Biochemist: A phenylalanine on a helix, in a site otherwise rich in charged side chains, marks this face of the ribonuclease P protein component from Leptospira. The binder is a nanobody, numbered sequentially without an antibody scheme.

The target is: MEETLKSRKEIQSLFKIGKRISHFPIVLVYLPNPLSKNRFVYCTERGIKTAVQRNRIKRKLRAVIREEEKNFPNGFDIAILAKREILDLDHEKLVKVLVSLINRIR

The starting nanobody is: QVQLQESGGGLVQPGGSLRLSCAASGYTLSDYTMNWVRQAPGEGREWVSGIDGGSGSTYYADSVKGRFTIARDNVKNTLYLLMDSLKSDDTAVYYCARDDFDIPNIELFEYWGQGTQVTVSS

Computed backbone of the complex, before any changes:
Amino acid sequence: MEETLKSRKEIQSLFKIGKRISHFPIVLVYLPNPLSKNRFVYCTERGIKTAVQRNRIKRKLRAVIREEEKNFPNGFDIAILAKREILDLDHEKLVKVLVSLINRIR
Amino acid sequence: QVQLQESGGGLVQPGGSLRLSCAASGYTLSDYTMNWVRQAPGEGREWVSGIDGGSGSTYYADSVKGRFTIARDNVKNTLYLLMDSLKSDDTAVYYCARDDFDIPNIELFEYWGQGTQVTVSS
Repeated sequence: MEETLKSRKEIQSLFKIGKRISHFPIVLVYLPNPLSKNRFVYCTERGIKTAVQRNRIKRKLRAVIREEEKNFPNGFDIAILAKREILDLDHEKLVKVLVSLINRIR
Repeated sequence: QVQLQESGGGLVQPGGSLRLSCAASGYTLSDYTMNWVRQAPGEGREWVSGIDGGSGSTYYADSVKGRFTIARDNVKNTLYLLMDSLKSDDTAVYYCARDDFDIPNIELFEYWGQGTQVTVSS
């Protein structure tokens, strides 16, 4: 089950010391946590001008994450950083990008 | 294509002043938080200053606060760093960089200029 990372301090730590991997138009930042489960935070590129578009991107990402969750290693806090070009990808292409990144999480 | 190009560096005596410029192309500068980052010889990169996209709120590292001023010109699509009361410790290559996600971590900045050298020596 997807769980959201909500603690300000934990999010700040993730971005400060987390490992970064990318496959355009997604960047992942991840860090081991002391739990046996993953927690997610979703971030959109600043240049995306409308809340509607930002929310649409987050919904697209959550849908893919829920689909692929079983393929993730457990025990990580994960930030998913999405560039505006996510809006140009259909679901199938987005899954391919995300799976590429998942396979690189160590 | 996003491009950033710094200029305005040079040799200056302690106590002197310089203005750095960063010309941005391929995007609207005020849509993103923009930053100045410096790297002294043999050292890691040090965040210097940032200006928030949209609002224009400015932020400074403690080491430069009160001496440096970040500004932007949205008509010219150009970022500035006004440096006053320069010290030898300010000697570095200065880069402008775009923060795509409003996350204050220089490892996450995606677009960087080539840098401009600032040398402060007596």

How do they meet?

Structural biologist: The structures and binding effects here are all computed, and none is an experimental measurement. The phenylalanine is target Phe15, which lies against Ile103 and Leu108 of the binder's CDR3 loop. The same loop forms salt bridges with target Arg20, Glu45, Arg46 and Lys83, while CDR1 and CDR2 touch the stretch from Glu45 to Gly47. Each variant is built on and compared with the best design so far, which we call the reference.

Biochemist: What happens on changing binder isoleucine 103 to valine?

Structural biologist: It gives a poorer predicted binder. Ile103 rests against target Phe15 and Leu81, and valine, a carbon shorter, may fill that space less well. The variant cannot be placed reliably, so that is an inference.

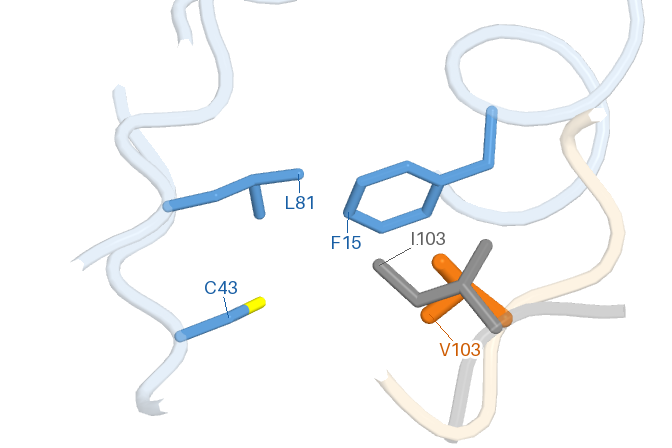
Isoleucine 103 to valine, with the old side chain in gray, the new one in orange, and target Phe15, Cys43 and Leu81 in blue. Throughout, dashed lines are the polar contacts of just the one model drawn; the description keeps to bonds found in a majority of the models.

Biochemist: And isoleucine 103 to leucine?

Structural biologist: That is also a poorer predicted binder, with no dependable pose. Leucine keeps the size and hydrophobicity but branches at a different carbon, which suggests that shape matters against target Phe15 and Leu81.

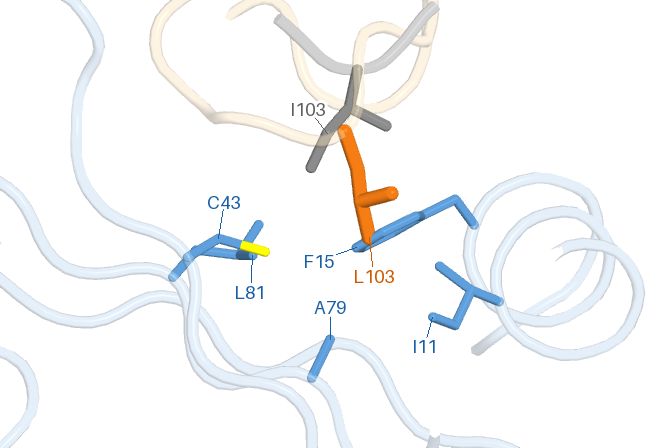
Isoleucine 103 to leucine, overlaid on the reference pose, with target Ile11, Phe15, Cys43, Ala79 and Leu81.

Biochemist: What about aspartate 100 to glutamate, also in CDR3?

Structural biologist: The variant is a poorer predicted binder. Asp100 forms a salt bridge with target Lys83 and a backbone-to-backbone hydrogen bond with Arg46, while sitting near the like charge of Glu45. A longer acid may fit this spot less well, though its placement is uncertain.

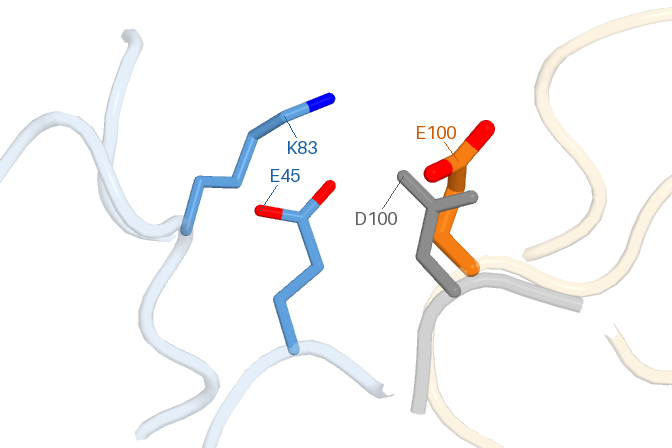
Aspartate 100 to glutamate, with target Glu45 and Lys83.

Biochemist: How does isoleucine 103 to threonine fare?

Structural biologist: It comes out a poorer predicted binder. Its contacts are unresolved, but threonine is smaller and carries a hydroxyl, probably a poor match for the oily side chains of target Phe15 and Leu81.

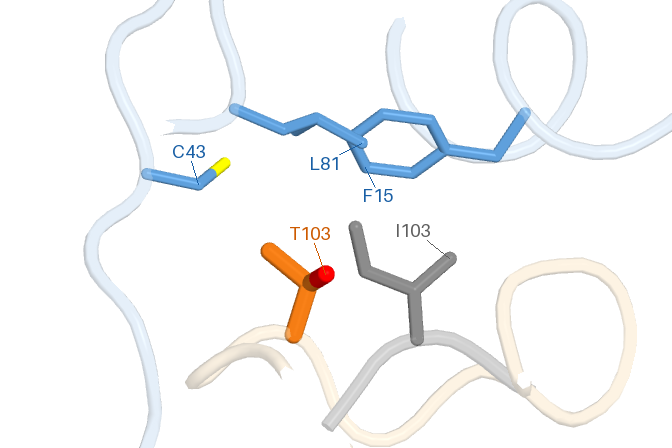
Isoleucine 103 to threonine, with target Phe15, Cys43 and Leu81.

Biochemist: And tyrosine 111 to aspartate, at the end of CDR3?

Structural biologist: A poorer predicted binder results, without a clear binding arrangement. Tyr111 only grazes target Lys83, so its contacts do little to explain this. The ring might help support the loop.

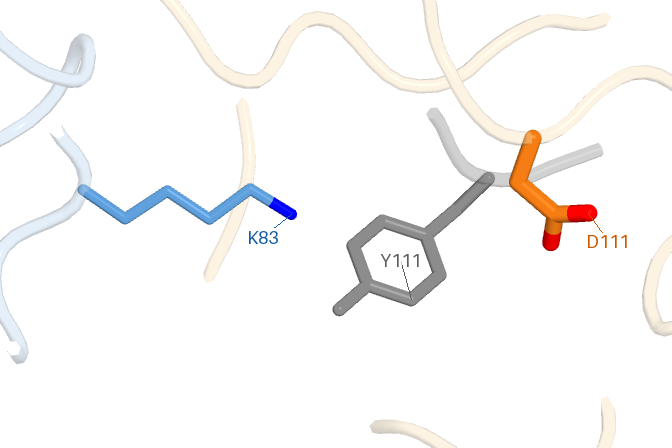
Tyrosine 111 to aspartate, beside target Lys83.

Biochemist: What comes of phenylalanine 101 to valine, in the same loop?

Structural biologist: This too is a poorer predicted binder. Phe101 nestles against target Thr44, Glu45, Leu81 and Ala82. The variant has no settled position, but a small branched side chain probably cannot cover the surface that the ring does.

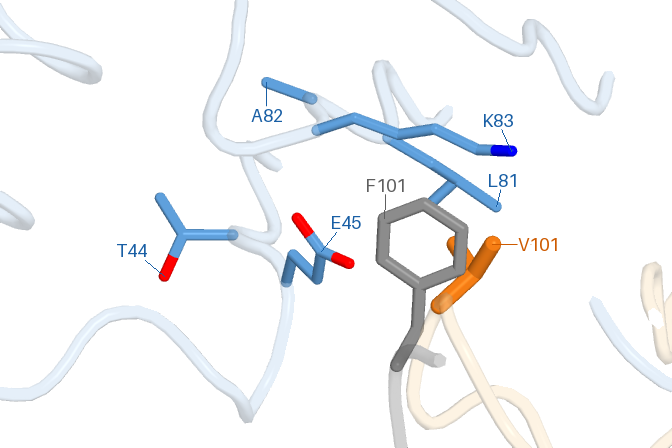
Phenylalanine 101 to valine, overlaid on the reference pose, with target Thr44, Glu45, Leu81, Ala82 and Lys83.

Biochemist: In CDR2, what does glycine 53 to asparagine do?

Structural biologist: It makes a poorer predicted binder, so the starting design remains the reference. Gly53 has a backbone hydrogen bond to target Arg46, and adding a side chain could crowd that approach or alter the loop. There is no trustworthy pose to settle which.

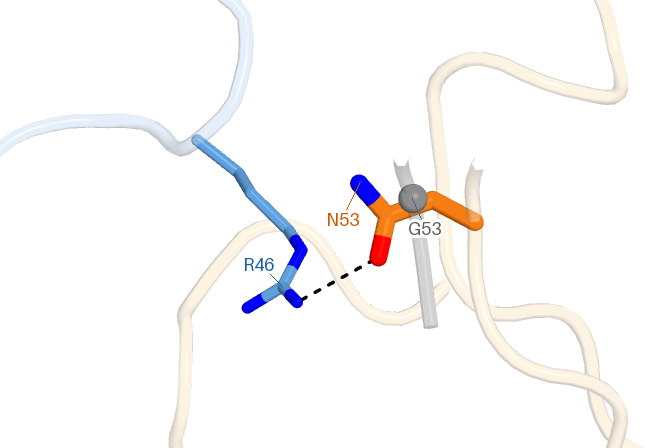
Glycine 53 to asparagine, beside target Arg46.

Biochemist: Back in CDR3, what about asparagine 105 to arginine?

Structural biologist: That is a far better predicted binder, and it becomes the reference. Asn105 hydrogen-bonds to the backbone of target Phe15. Arginine keeps that bond, adds one to the backbone of Gly18 and lies against Lys16. Its long reach and several hydrogen-bond donors plausibly suit the end of this target helix, where backbone carbonyls tend to be free. Elsewhere, binder Glu107 gains a backbone hydrogen bond to target Arg20, although binder Arg98 comes near the like charge of target Lys83.

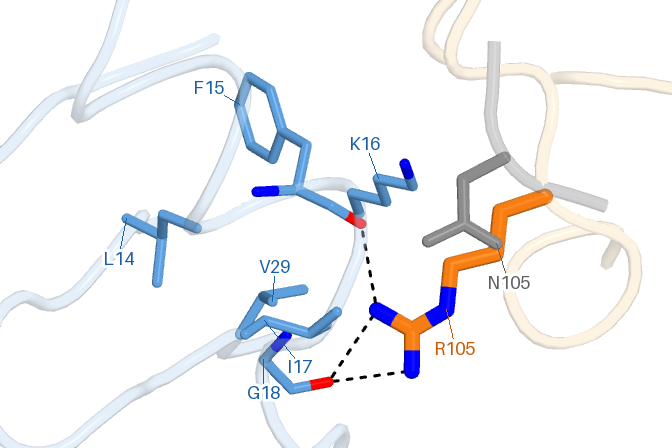
Asparagine 105 to arginine, with target Leu14 through Gly18 and Val29.

Biochemist: With Arg105 in place, what does the neighbouring proline 104 to arginine do?

Structural biologist: It yields a better predicted binder, and the reference now carries both arginines. Neither residue at 104 touches the target consistently. Binder Tyr32 even stops packing against target Glu45, and binder Glu110 loses its salt bridge to target Lys83, so the contacts don't explain the gain. Removing proline's backbone restriction might let the loop settle differently.

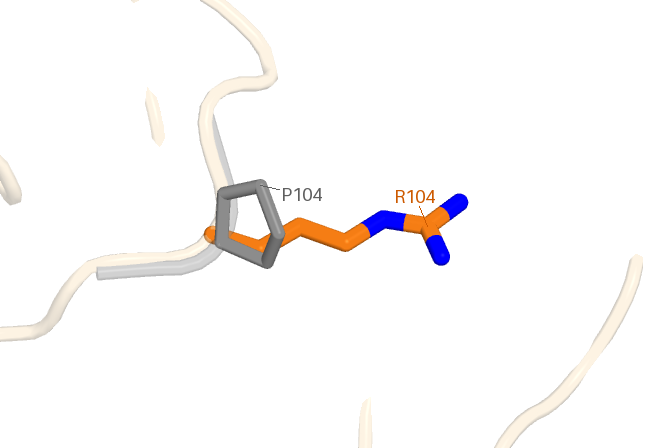
Proline 104 to arginine, with no target residue near enough to draw.

Biochemist: And phenylalanine 101 to isoleucine?

Structural biologist: The result is a far poorer predicted binder, whose position on the target is unclear. Like valine, isoleucine is hydrophobic but lacks a ring. Together they suggest that the surface of target Thr44, Glu45, Leu81 and Ala82 prefers a large, flat side chain.

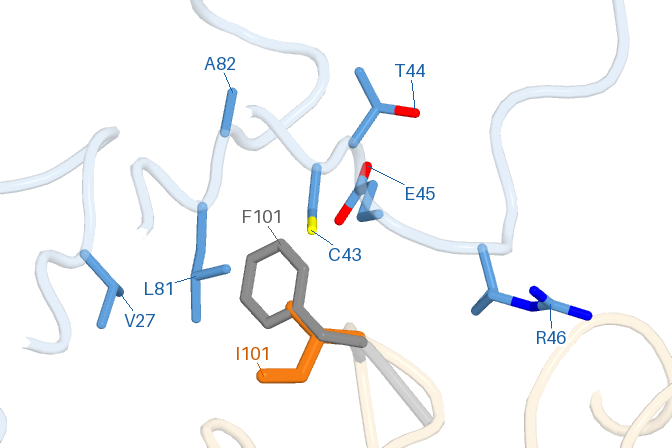
Phenylalanine 101 to isoleucine, overlaid on the reference pose, with target Val27, Cys43 through Arg46, Leu81 and Ala82.

Biochemist: How about arginine 105 to tyrosine?

Structural biologist: It is a much poorer predicted binder. Tyrosine leans on target Phe15 and Lys16 but gives up the hydrogen bonds to the backbone of Phe15 and Gly18. Binder Tyr32 and Leu108 gain some packing, while binder Glu110 loses its own against target Lys83. Packing apparently cannot replace those hydrogen bonds.

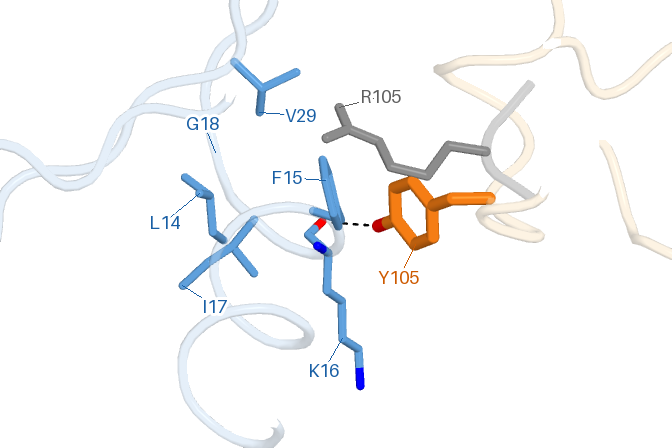
Arginine 105 to tyrosine, with target Leu14 through Gly18 and Val29.

Biochemist: What happens with glutamate 110 to glutamine, late in CDR3?

Structural biologist: A better predicted binder emerges, and the mutation joins the two arginines in the reference. Glu110 has a salt bridge with target Arg20 and rests against Lys83, whereas glutamine merely brushes Val27 and Lys83. Meanwhile, binder Tyr32 regains its packing against target Glu45. The local contacts don't account for the improvement, but stripping water from a carboxylate here may cost more than the salt bridge repays.

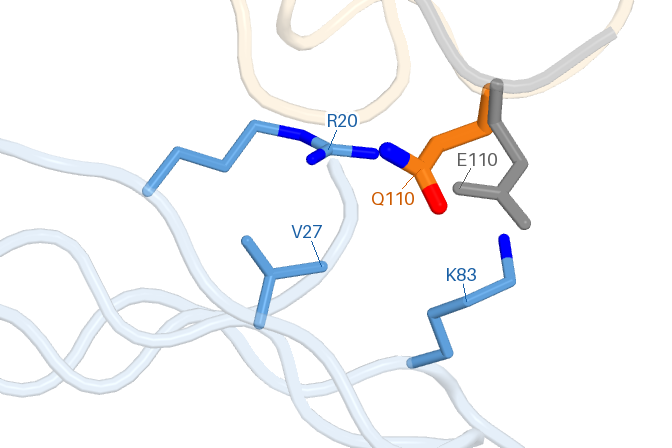
Glutamate 110 to glutamine, with target Arg20, Val27 and Lys83.

Biochemist: And aspartate 100 to arginine?

Structural biologist: That makes a far poorer predicted binder, which sits differently on the target. Aspartate's links to target Lys83 and Arg46 are gone. Arg100 instead hydrogen-bonds to the backbone of target Phe15 and Gly18, and meets Arg20 through packing and a backbone hydrogen bond. A long positive side chain probably cannot be accommodated in the original spot beside Lys83.

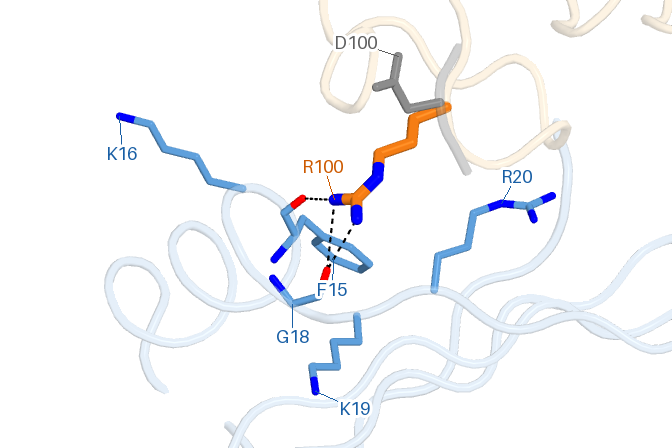
Aspartate 100 to arginine, with the reference binder overlaid on the new pose beside target Phe15, Lys16, Gly18, Lys19 and Arg20.

Biochemist: In CDR1, how does tyrosine 32 to arginine fare?

Structural biologist: It is a far poorer predicted binder, again with an altered pose. In the reference, Tyr32 hydrogen-bonds to target Glu45 and Arg84 and lies against Glu45 and Gly47. Arginine could in principle pair with Glu45, yet it makes no lasting contact, perhaps because it lacks the ring and would face Arg84.

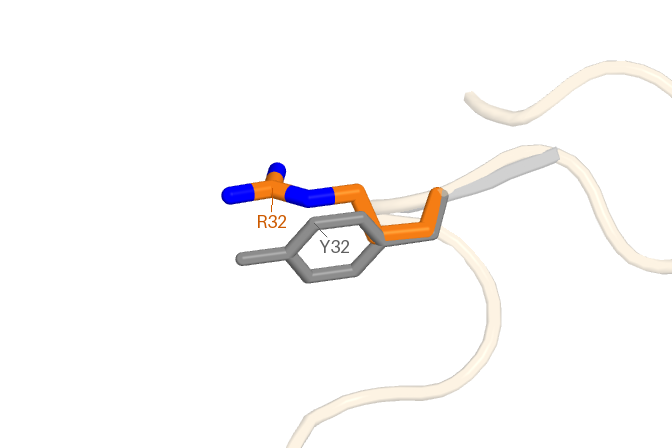
Tyrosine 32 to arginine, with the reference binder overlaid on the new pose and no target residue near enough to draw.

Biochemist: And tyrosine 32 to leucine?

Structural biologist: This is likewise a much poorer predicted binder. The pose changes, and leucine finds no stable partner on the target. Since both a charged and a hydrophobic replacement fare badly, the position seems to need tyrosine's combination of flat ring and hydroxyl.

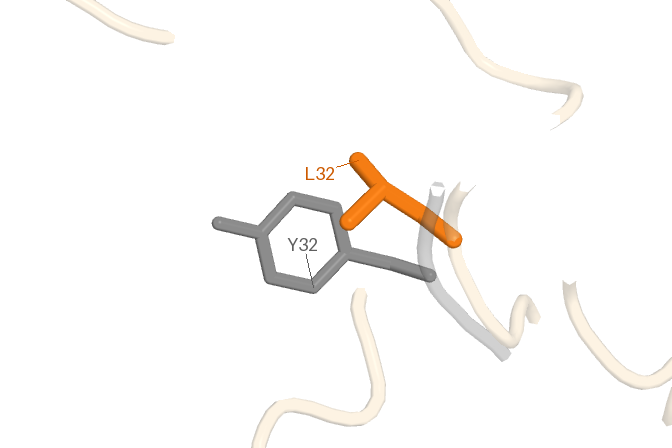
Tyrosine 32 to leucine, with the reference binder overlaid on the new pose and no target residue within drawing range.

Biochemist: What does glutamine 110 to aspartate do?

Structural biologist: It gives a poorer predicted binder. Where glutamine makes only light contact, aspartate forms salt bridges with target Arg20 and Lys83 and presses against Lys83. Both acids thus trail the neutral amide despite their ion pairs, which fits the idea that a negative charge carries a cost here.

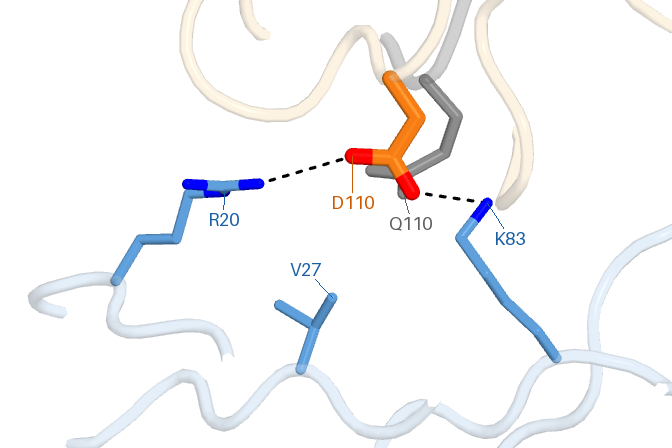
Glutamine 110 to aspartate, with target Arg20, Val27 and Lys83.

Biochemist: And aspartate 100 to glutamate, on the present reference?

Structural biologist: Here it is a far poorer predicted binder. Glutamate keeps the salt bridge with target Lys83, the backbone hydrogen bond with Arg46 and the closeness to Glu45, so the contacts offer no explanation. The extra methylene may mean that they are made under strain.

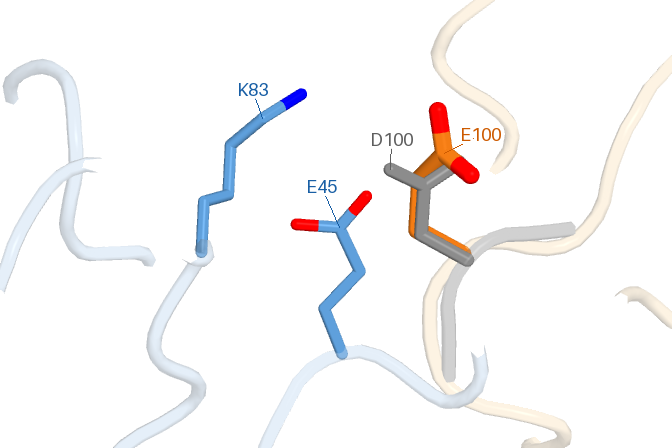
Aspartate 100 to glutamate, beside target Glu45 and Lys83.

Biochemist: Which design is best overall?

Structural biologist: The one combining asparagine 105 to arginine, proline 104 to arginine and glutamate 110 to glutamine. It is a far better predicted binder than the start, though confidence in its modelled interface is only moderate.

Its sequence is: QVQLQESGGGLVQPGGSLRLSCAASGYTLSDYTMNWVRQAPGEGREWVSGIDGGSGSTYYADSVKGRFTIARDNVKNTLYLLMDSLKSDDTAVYYCARDDFDIRRIELFQYWGQGTQVTVSS

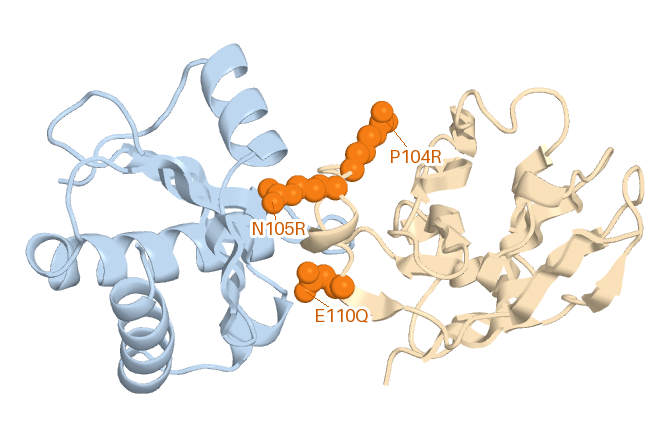
The final complex, with the target in pale blue, the binder in pale orange and the side chains that differ from the start as orange spheres.

Biochemist: So what does this target want from a binder?

Structural biologist: The predictions favor a closely fitted hydrophobic centre in CDR3, with the ring of Phe101 on target Thr44, Glu45, Leu81 and Ala82, and Ile103 against target Phe15 and Leu81. Around it they favor a short acid at binder position 100 for target Lys83, an arginine at 105 to bond to the backbone of target Phe15 and Gly18, and a tyrosine at 32 for target Glu45 and Arg84. Binder Asp31, Arg98 and Asp102 add salt bridges to target Lys49, Glu45 and Arg46 respectively, though no variant tests them.

On the binder they also prefer arginine to proline at 104, neutral glutamine at 110, and keeping Gly53 and Tyr111. They argue against shrinking or reshaping the hydrophobic pair, lengthening Asp100 or reversing its charge, and trading the hydrogen bonds of Arg105 for packing. Although the site is rich in basic residues, they also disfavor acids at binder positions 110 and 111.